The surface covered by this 91-residue minibinder was a largely hydrophobic patch on a VRR-NUC domain-containing protein, formed by several strands, their neighbouring loops and one face of a helix.

Target sequence: MLEKHVENYLKILVEQSGGYCLKFVSPGTRGVPDRIILSPRGIFFVELKRPKGGRLSPQQKRWQKKFEDLGLKIHVLKNQEEVLTFVERYLT

Starting binder sequence: NKKEKEEKLFKRVSKFLEKLESLFEKGGIDSPAGILFYNGSRQIVEAGDAEGIARLLNSMAKILGIDNAEEFLKKLEEKYKDKIEKFEEEQ

Computed backbone of the complex, before any changes:
Amino acid sequence: MLEKHVENYLKILVEQSGGYCLKFVSPGTRGVPDRIILSPRGIFFVELKRPKGGRLSPQQKRWQKKFEDLGLKIHVLKNQEEVLTFVERYLT
Amino acid sequence: NKKEKEEKLFKRVSKFLEKLESLFEKGGIDSPAGILFYNGSRQIVEAGDAEGIARLLNSMAKILGIDNAEEFLKKLEEKYKDKIEKFEEEQ
């Protein structure tokens, strides 16, 4: 699965930066972010999408708005290049 | 000292997570802050990382404009106190 390859890449880079790449679970609630990143540089929330055609579902858009209302940003990453850019900008 | 403070927070979070587990499984934690707290803290507690718990709480406090980790945790405990009590009464 392409998303699993991006997920593994993110996990490796986050751990190399001294952080945790934590799984997100929410029984009974759909559309929550895939990952929580806890690093020396801060906490970040990540939604992983496929490289092609990956867009937010209605439930994911609803959760994105709830996060934004709290002042929290969800980073949407679709491929390994975006993962690398994210890690370089926010975790290093 | 800092290490003792982190260990006290870790134990406090661990006990709070035990109270939240059944509520979480039934979808009773439905706010973004609550869901993020539960997911992050559960995995870090499983890893036994008291410094990680302190870092998570401090990061969430900073994002939410709350003075410190202890105050953030207090607010969460107060927010879910009534839901935990009602859920336990329904058992």

On the target, the strands supplied Tyr20, Leu22, Lys23, Ile36, Leu38, Ile43 and Phe45. A loop carried Phe24 through Pro27, and the helix presented Trp63, Lys66, Phe67 and Leu70. All structures and outcomes here were computed, and none was tested by experiment.

Each design was made from the best design so far and compared with it. At first that was the starting binder, which the model could not place reliably on the target.

## Design 1: I63Y

I63Y put an aromatic ring in the binder's third helix, where Ile63 had no assignable contacts. Predicted binding deteriorated versus the starting design. The variant's placement was also uncertain, so no contact explained the loss.

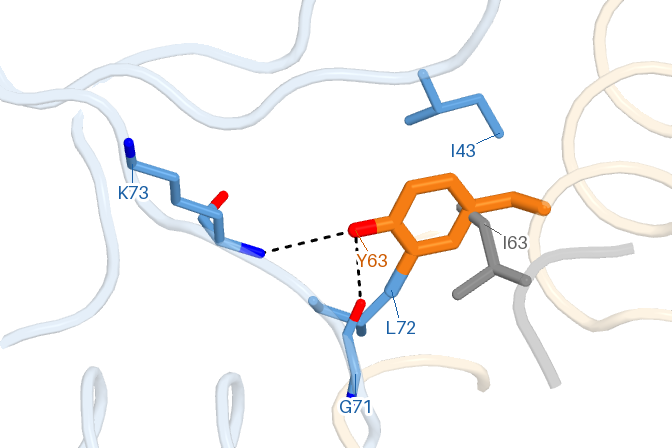
I63Y is shown with the old side chain in gray, the new one in orange, and target residues Ile43, Gly71, Leu72 and Lys73 in blue. Here and below, any dashes link polar atoms that lie close in one sampled model; the discussion ignores those that don't recur across predictions.

## Design 2: E25G and N39H

E25G removed a side chain from the binder's first helix, while N39H put an imidazole in its second. Neither original residue had known partners. Per the model, the pair lowered affinity for the target. The binding mode remained unresolved, and neither substitution could be blamed alone.

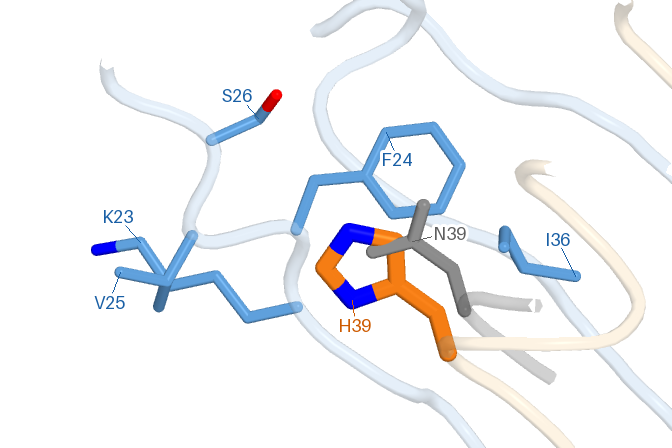
N39H is shown with target Lys23, Phe24, Val25, Ser26 and Ile36.

## Design 3: P32L and I44L

P32L and I44L placed leucines near opposite ends of the binder's second helix, replacing residues whose contacts were undefined. The result was a gain in predicted binding over the start, and both substitutions were carried forward.

The binder now had a well-defined position. Its Leu32 lay against Trp63, Lys66 and Phe67 of the target helix, and its Leu44 met target Tyr20 and Leu22. Leucine favors helices and reaches farther than proline, which may have helped, but the two substitutions were never separated.

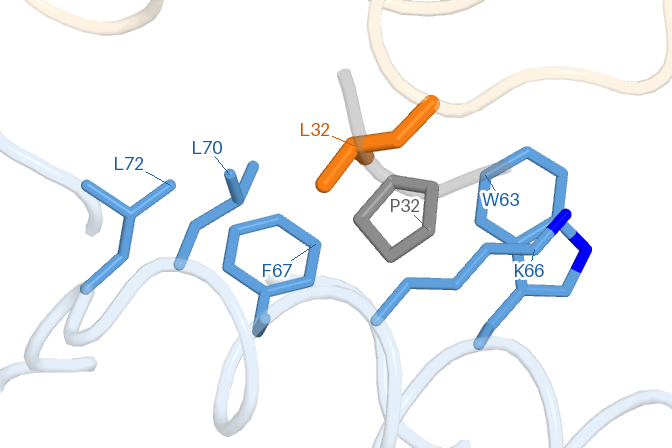
P32L is shown with target Trp63, Lys66, Phe67, Leu70 and Leu72.

## Design 4: S59D

S59D added a charge to the binder's third helix, where Ser59 rested against target Ile43. In the prediction, it made the binder far less sticky than the best design so far. No dependable complex emerged, perhaps because a carboxylate is costly to bury against a hydrophobic side chain.

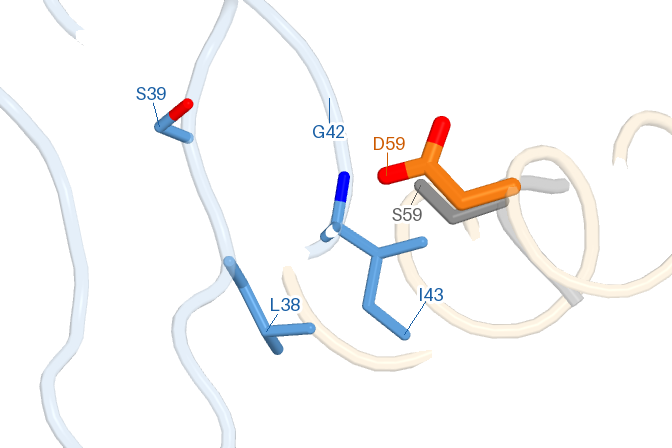
S59D is shown with target Leu38, Ser39, Gly42 and Ile43.

## Design 5: N39Y

N39Y replaced the binder's Asn39, which contacted target Phe24 and Val25 and hydrogen-bonded to the Val25 backbone. Modelled binding deteriorated sharply versus Design 3. The binder lost its defined position, suggesting that a large ring could not stand in for a short amide so close to the target's main chain.

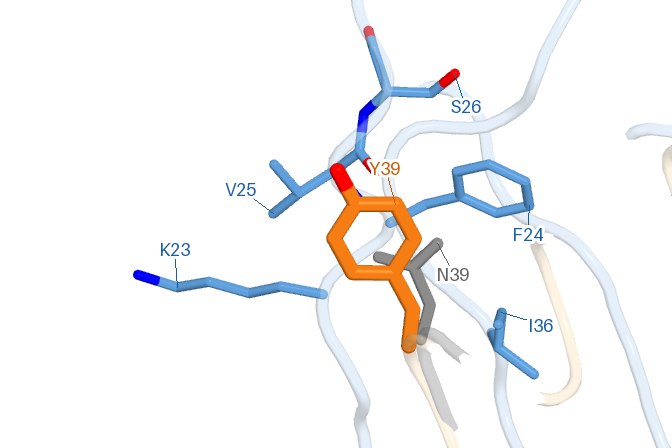
N39Y is laid onto the earlier design's pose beside target Lys23, Phe24, Val25 and Ser26.

## Design 6: L32Y and R42T

L32Y enlarged the binder leucine lying against target Trp63, Lys66 and Phe67, and R42T shortened a second-helix arginine that grazed target Val25. According to the model, the pair greatly lowered affinity. No contacts could be trusted afterward. Tyrosine may have crowded the target helix, or threonine may have weakened the binder's own.

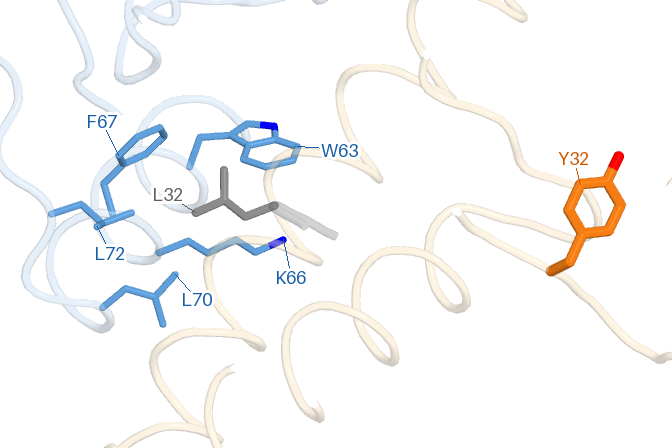
L32Y is laid onto the earlier design's pose beside target Trp63, Lys66, Phe67 and Leu70.

## Design 7: Q43M

Q43M changed Gln43 in the binder's second helix, which touched target Leu22 and Lys23 and hydrogen-bonded to the Lys23 backbone. The computed result was a large loss of binding relative to Design 3. Placement became uncertain. Methionine is similar in size but lacks the amide, so polarity may have mattered here.

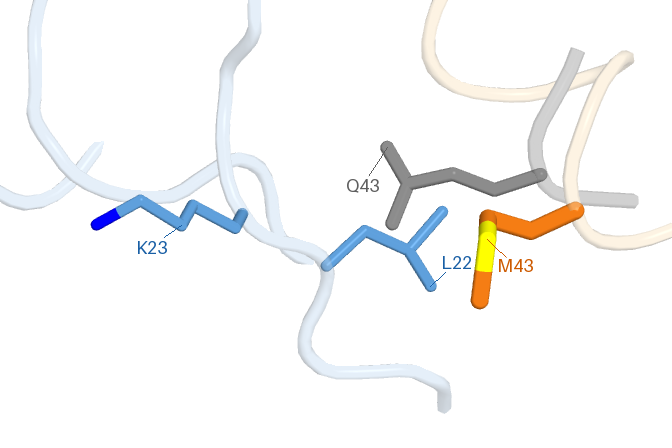
Q43M is shown with target Leu22 and Lys23.

## Design 8: Q43R

Q43R exchanged the same glutamine, beside target Leu22 and Lys23, for a longer, charged residue. It left the modelled binder much less sticky, with no reliable binding mode. Arginine can donate hydrogen bonds, but its length, or its positive charge near target Lys23, may have been a poor match.

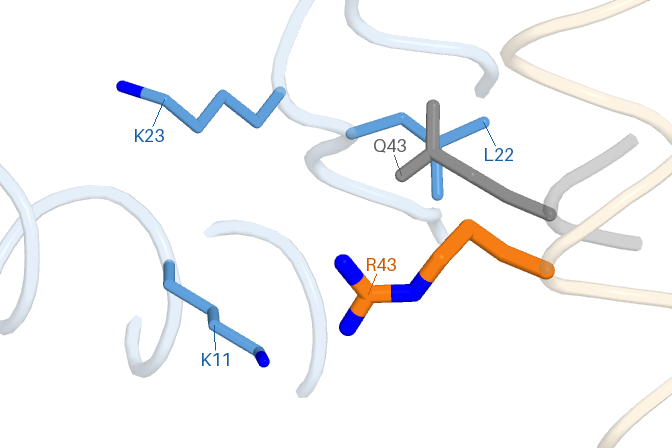
Q43R is shown with target Lys11, Leu22 and Lys23.

## Design 9: Q43N

Q43N kept the amide of the residue that met the target's Lys23 backbone but removed one methylene. Predicted binding fell steeply versus the best design so far, and the complex was again unresolved. Together, the three replacements suggested that both glutamine's reach and its neutral amide suited this site.

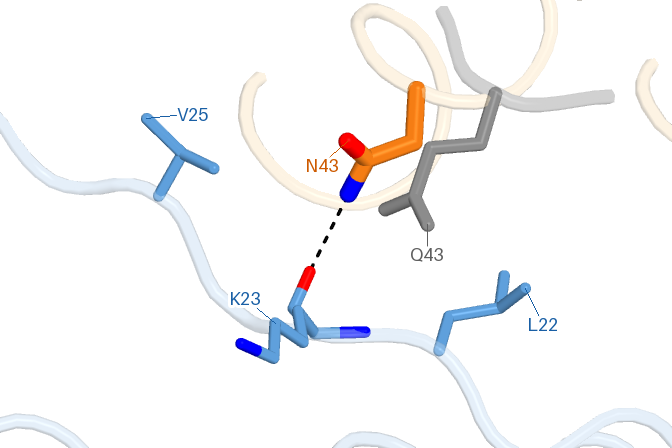
Q43N is shown with target Leu22, Lys23 and Val25.

## Design 10: L36Y

L36Y altered the middle of the binder's second helix, where Leu36 nestled against target Phe24, Ile36 and Phe45. Per the model, affinity dropped far below that of Design 3. The variant could not be placed with confidence. This nonpolar site probably had little room for a ring tipped with a hydroxyl.

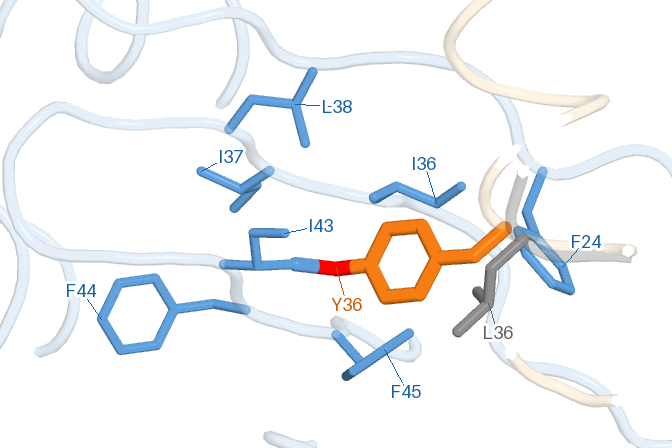
L36Y is shown with target Phe24, Ile36, Leu38, Ile43 and Phe45.

## Design 11: S31W

S31W put tryptophan in the loop before the binder's second helix, where Ser31 only brushed target Trp63. The outcome was a loss of predicted binding, though milder than with L36Y. No trustworthy interface remained, and the indole may have been too bulky for this edge position.

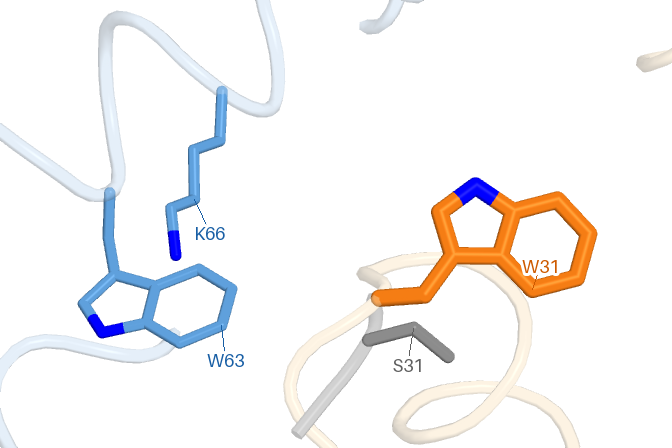
S31W is shown with target Trp63 and Lys66.

## Design 12: D49P

D49P changed the loop between the binder's second and third helices, where Asp49 leaned on target Tyr20 and hydrogen-bonded to it. In the computation, the binder became far less sticky and its position unclear. Proline lacks the carboxylate and restricts the backbone, and either change could have disrupted that contact.

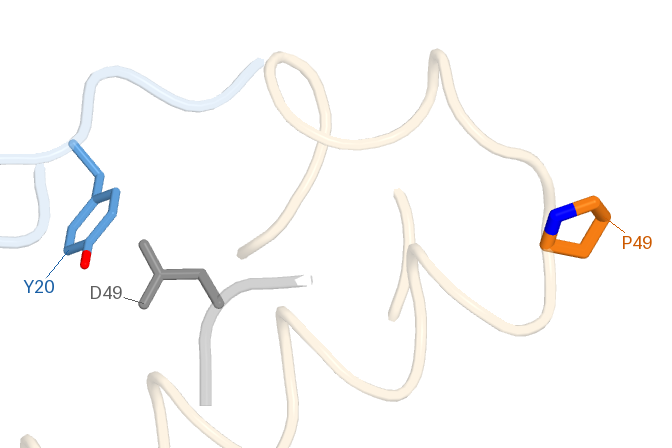
D49P is laid onto the earlier design's pose beside target Tyr20.

## Design 13: G52I

G52I added a branched side chain to the binder's third helix, where Gly52 lightly touched target Tyr20 and Leu38. Expected binding deteriorated greatly versus Design 3, and no clear complex formed. Glycine's small size probably allowed a close approach that isoleucine blocked.

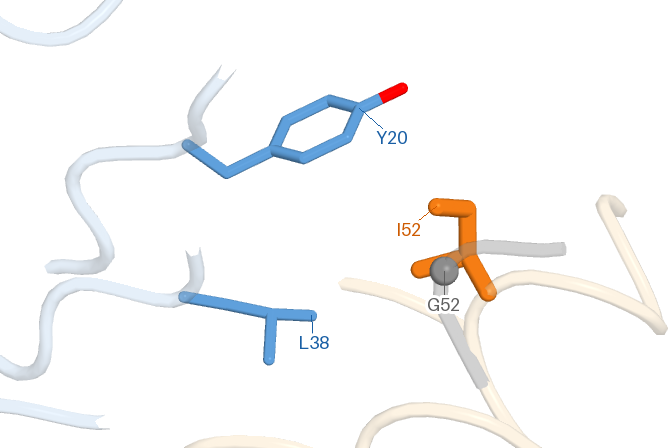
G52I is shown with target Tyr20 and Leu38.

## Design 14: N39S

N39S put a smaller polar residue in place of the binder asparagine bonded to the target's Val25 backbone. The model indicated much lower affinity and gave no dependable placement. Since both serine and tyrosine fared poorly, the site seemed to depend on asparagine's particular length and hydrogen-bonding geometry.

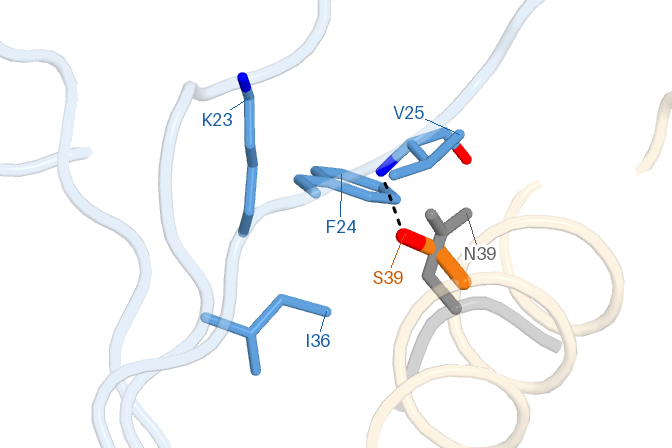
N39S is shown with target Lys23, Phe24, Val25 and Ile36.

## Design 15: N39Y and L56I

N39Y again replaced the binder asparagine beside target Phe24 and Val25, now with L56I at a third-helix leucine that skimmed target Leu38. The result was a large predicted loss relative to Design 3, with an unresolved interface. N39Y alone had done likewise, so L56I offered no evident rescue, and its own effect stayed unknown.

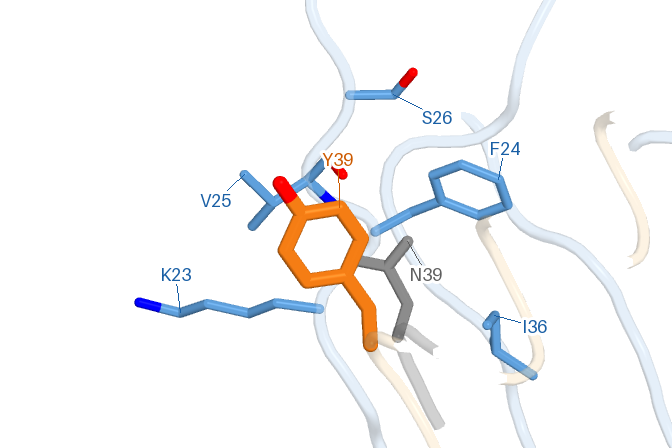
N39Y is laid onto the earlier design's pose beside target Phe24, Val25, Ser26 and Ile36.

## Design 16: L36I

L36I swapped the binder leucine touching target Phe24, Ile36 and Phe45 for its isomer. In the prediction, this rendered the binder far stickier than Design 3, and the substitution was kept alongside P32L and I44L.

The new isoleucine still met target Phe24 and Phe45 but no longer target Ile36, and binder Asn39 lost its packing against target Val25. These contacts did not explain the gain. Branching nearer the backbone may simply have fitted this hydrophobic site better than leucine or the larger tyrosine.

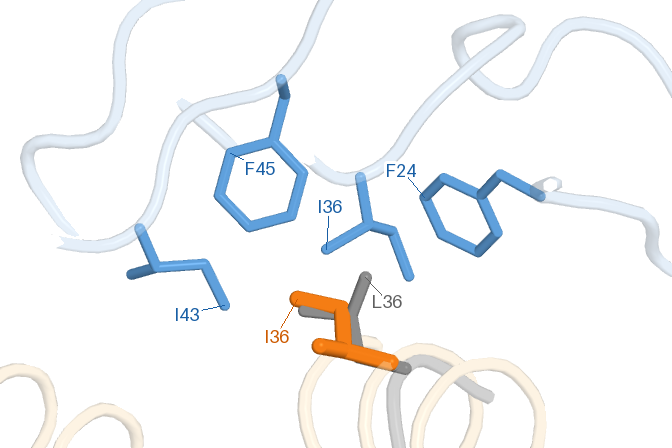
L36I is shown with target Phe24, Ile36, Ile43 and Phe45.

## Design 17: I35L

I35L made the opposite isomer swap one position earlier, where binder Ile35 contacted target Phe24 and Trp63. Predicted binding improved over Design 16, and the substitution was retained.

Leu35 kept both partners and also reached target Ser26. Elsewhere, binder Phe24 gained contact with target Val25, binder Ile36 met target Ile36, and binder Leu44 traded target Leu22 for Leu38. Binder Gln43 lost both its packing and its hydrogen bond with target Lys23, so that bond was apparently dispensable in this setting. The gain may have reflected a small resettling of the whole interface.

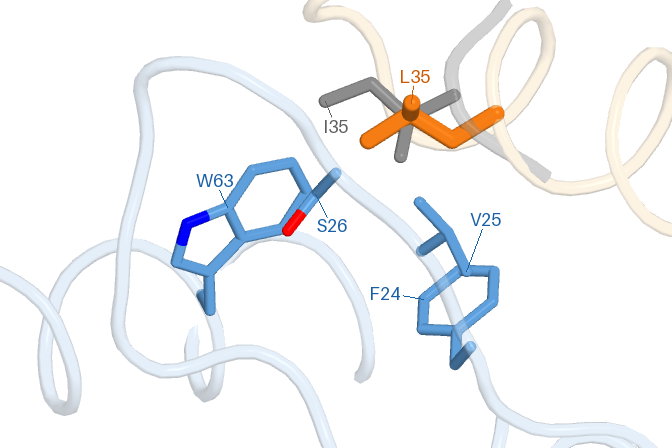
I35L is shown with target Phe24, Val25, Ser26 and Trp63.

## The resulting binder

Design 17 was the best overall, carrying P32L, I35L, L36I and I44L. Its predicted binding was far better than that of the start, and its interface was modelled with confidence.

Final binder sequence: NKKEKEEKLFKRVSKFLEKLESLFEKGGIDSLAGLIFYNGSRQLVEAGDAEGIARLLNSMAKILGIDNAEEFLKKLEEKYKDKIEKFEEEQ

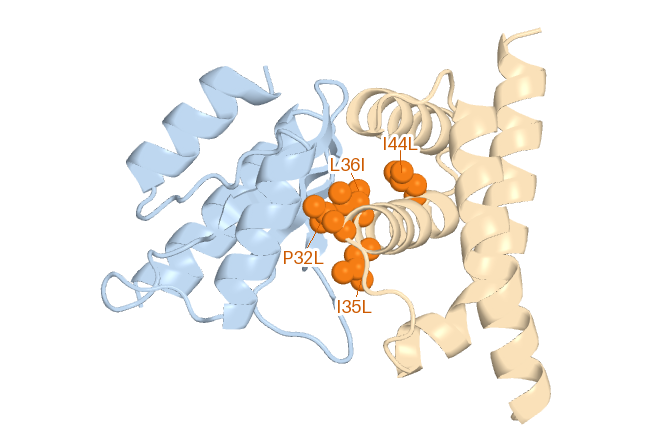
The whole final complex is shown with the target in pale blue, the binder in pale orange, and side chains that differ from the start as orange spheres.

## What the predictions favored

The predictions favored a binder whose second helix laid medium-sized aliphatic side chains across the target's hydrophobic patch. Binder Leu32 faced target Trp63, Phe67 and Leu70, while binder Leu35 bridged target Phe24 and Trp63. Binder Ile36 sat among target Phe24, Ile36, Ile43 and Phe45, and binder Leu44 met target Tyr20 and Leu38. Shape mattered even at equal size, with leucine preferred at position 35 and isoleucine at 36. The leucines at 32 and 44 were supported only as a pair. From the third helix, binder Leu56 and Ser59 covered target Ile43, and binder Ile63 and Leu64 reached target Leu70.

Around this core, the model preferred specific polar residues on the binder: Asn39 bonded to the target's Val25 backbone, Asp49 bonded to target Tyr20, and Gln43 lying against target Tyr20 and Leu22. Every replacement tried at those three positions lowered predicted binding. It also favored keeping binder Ser31, Gly52 and Ser59 small and uncharged. The changes to avoid, by these predictions, were added bulk at close approaches, a negative charge beside target Ile43, proline at binder position 49, and tyrosine in place of the aliphatic residues at the interface.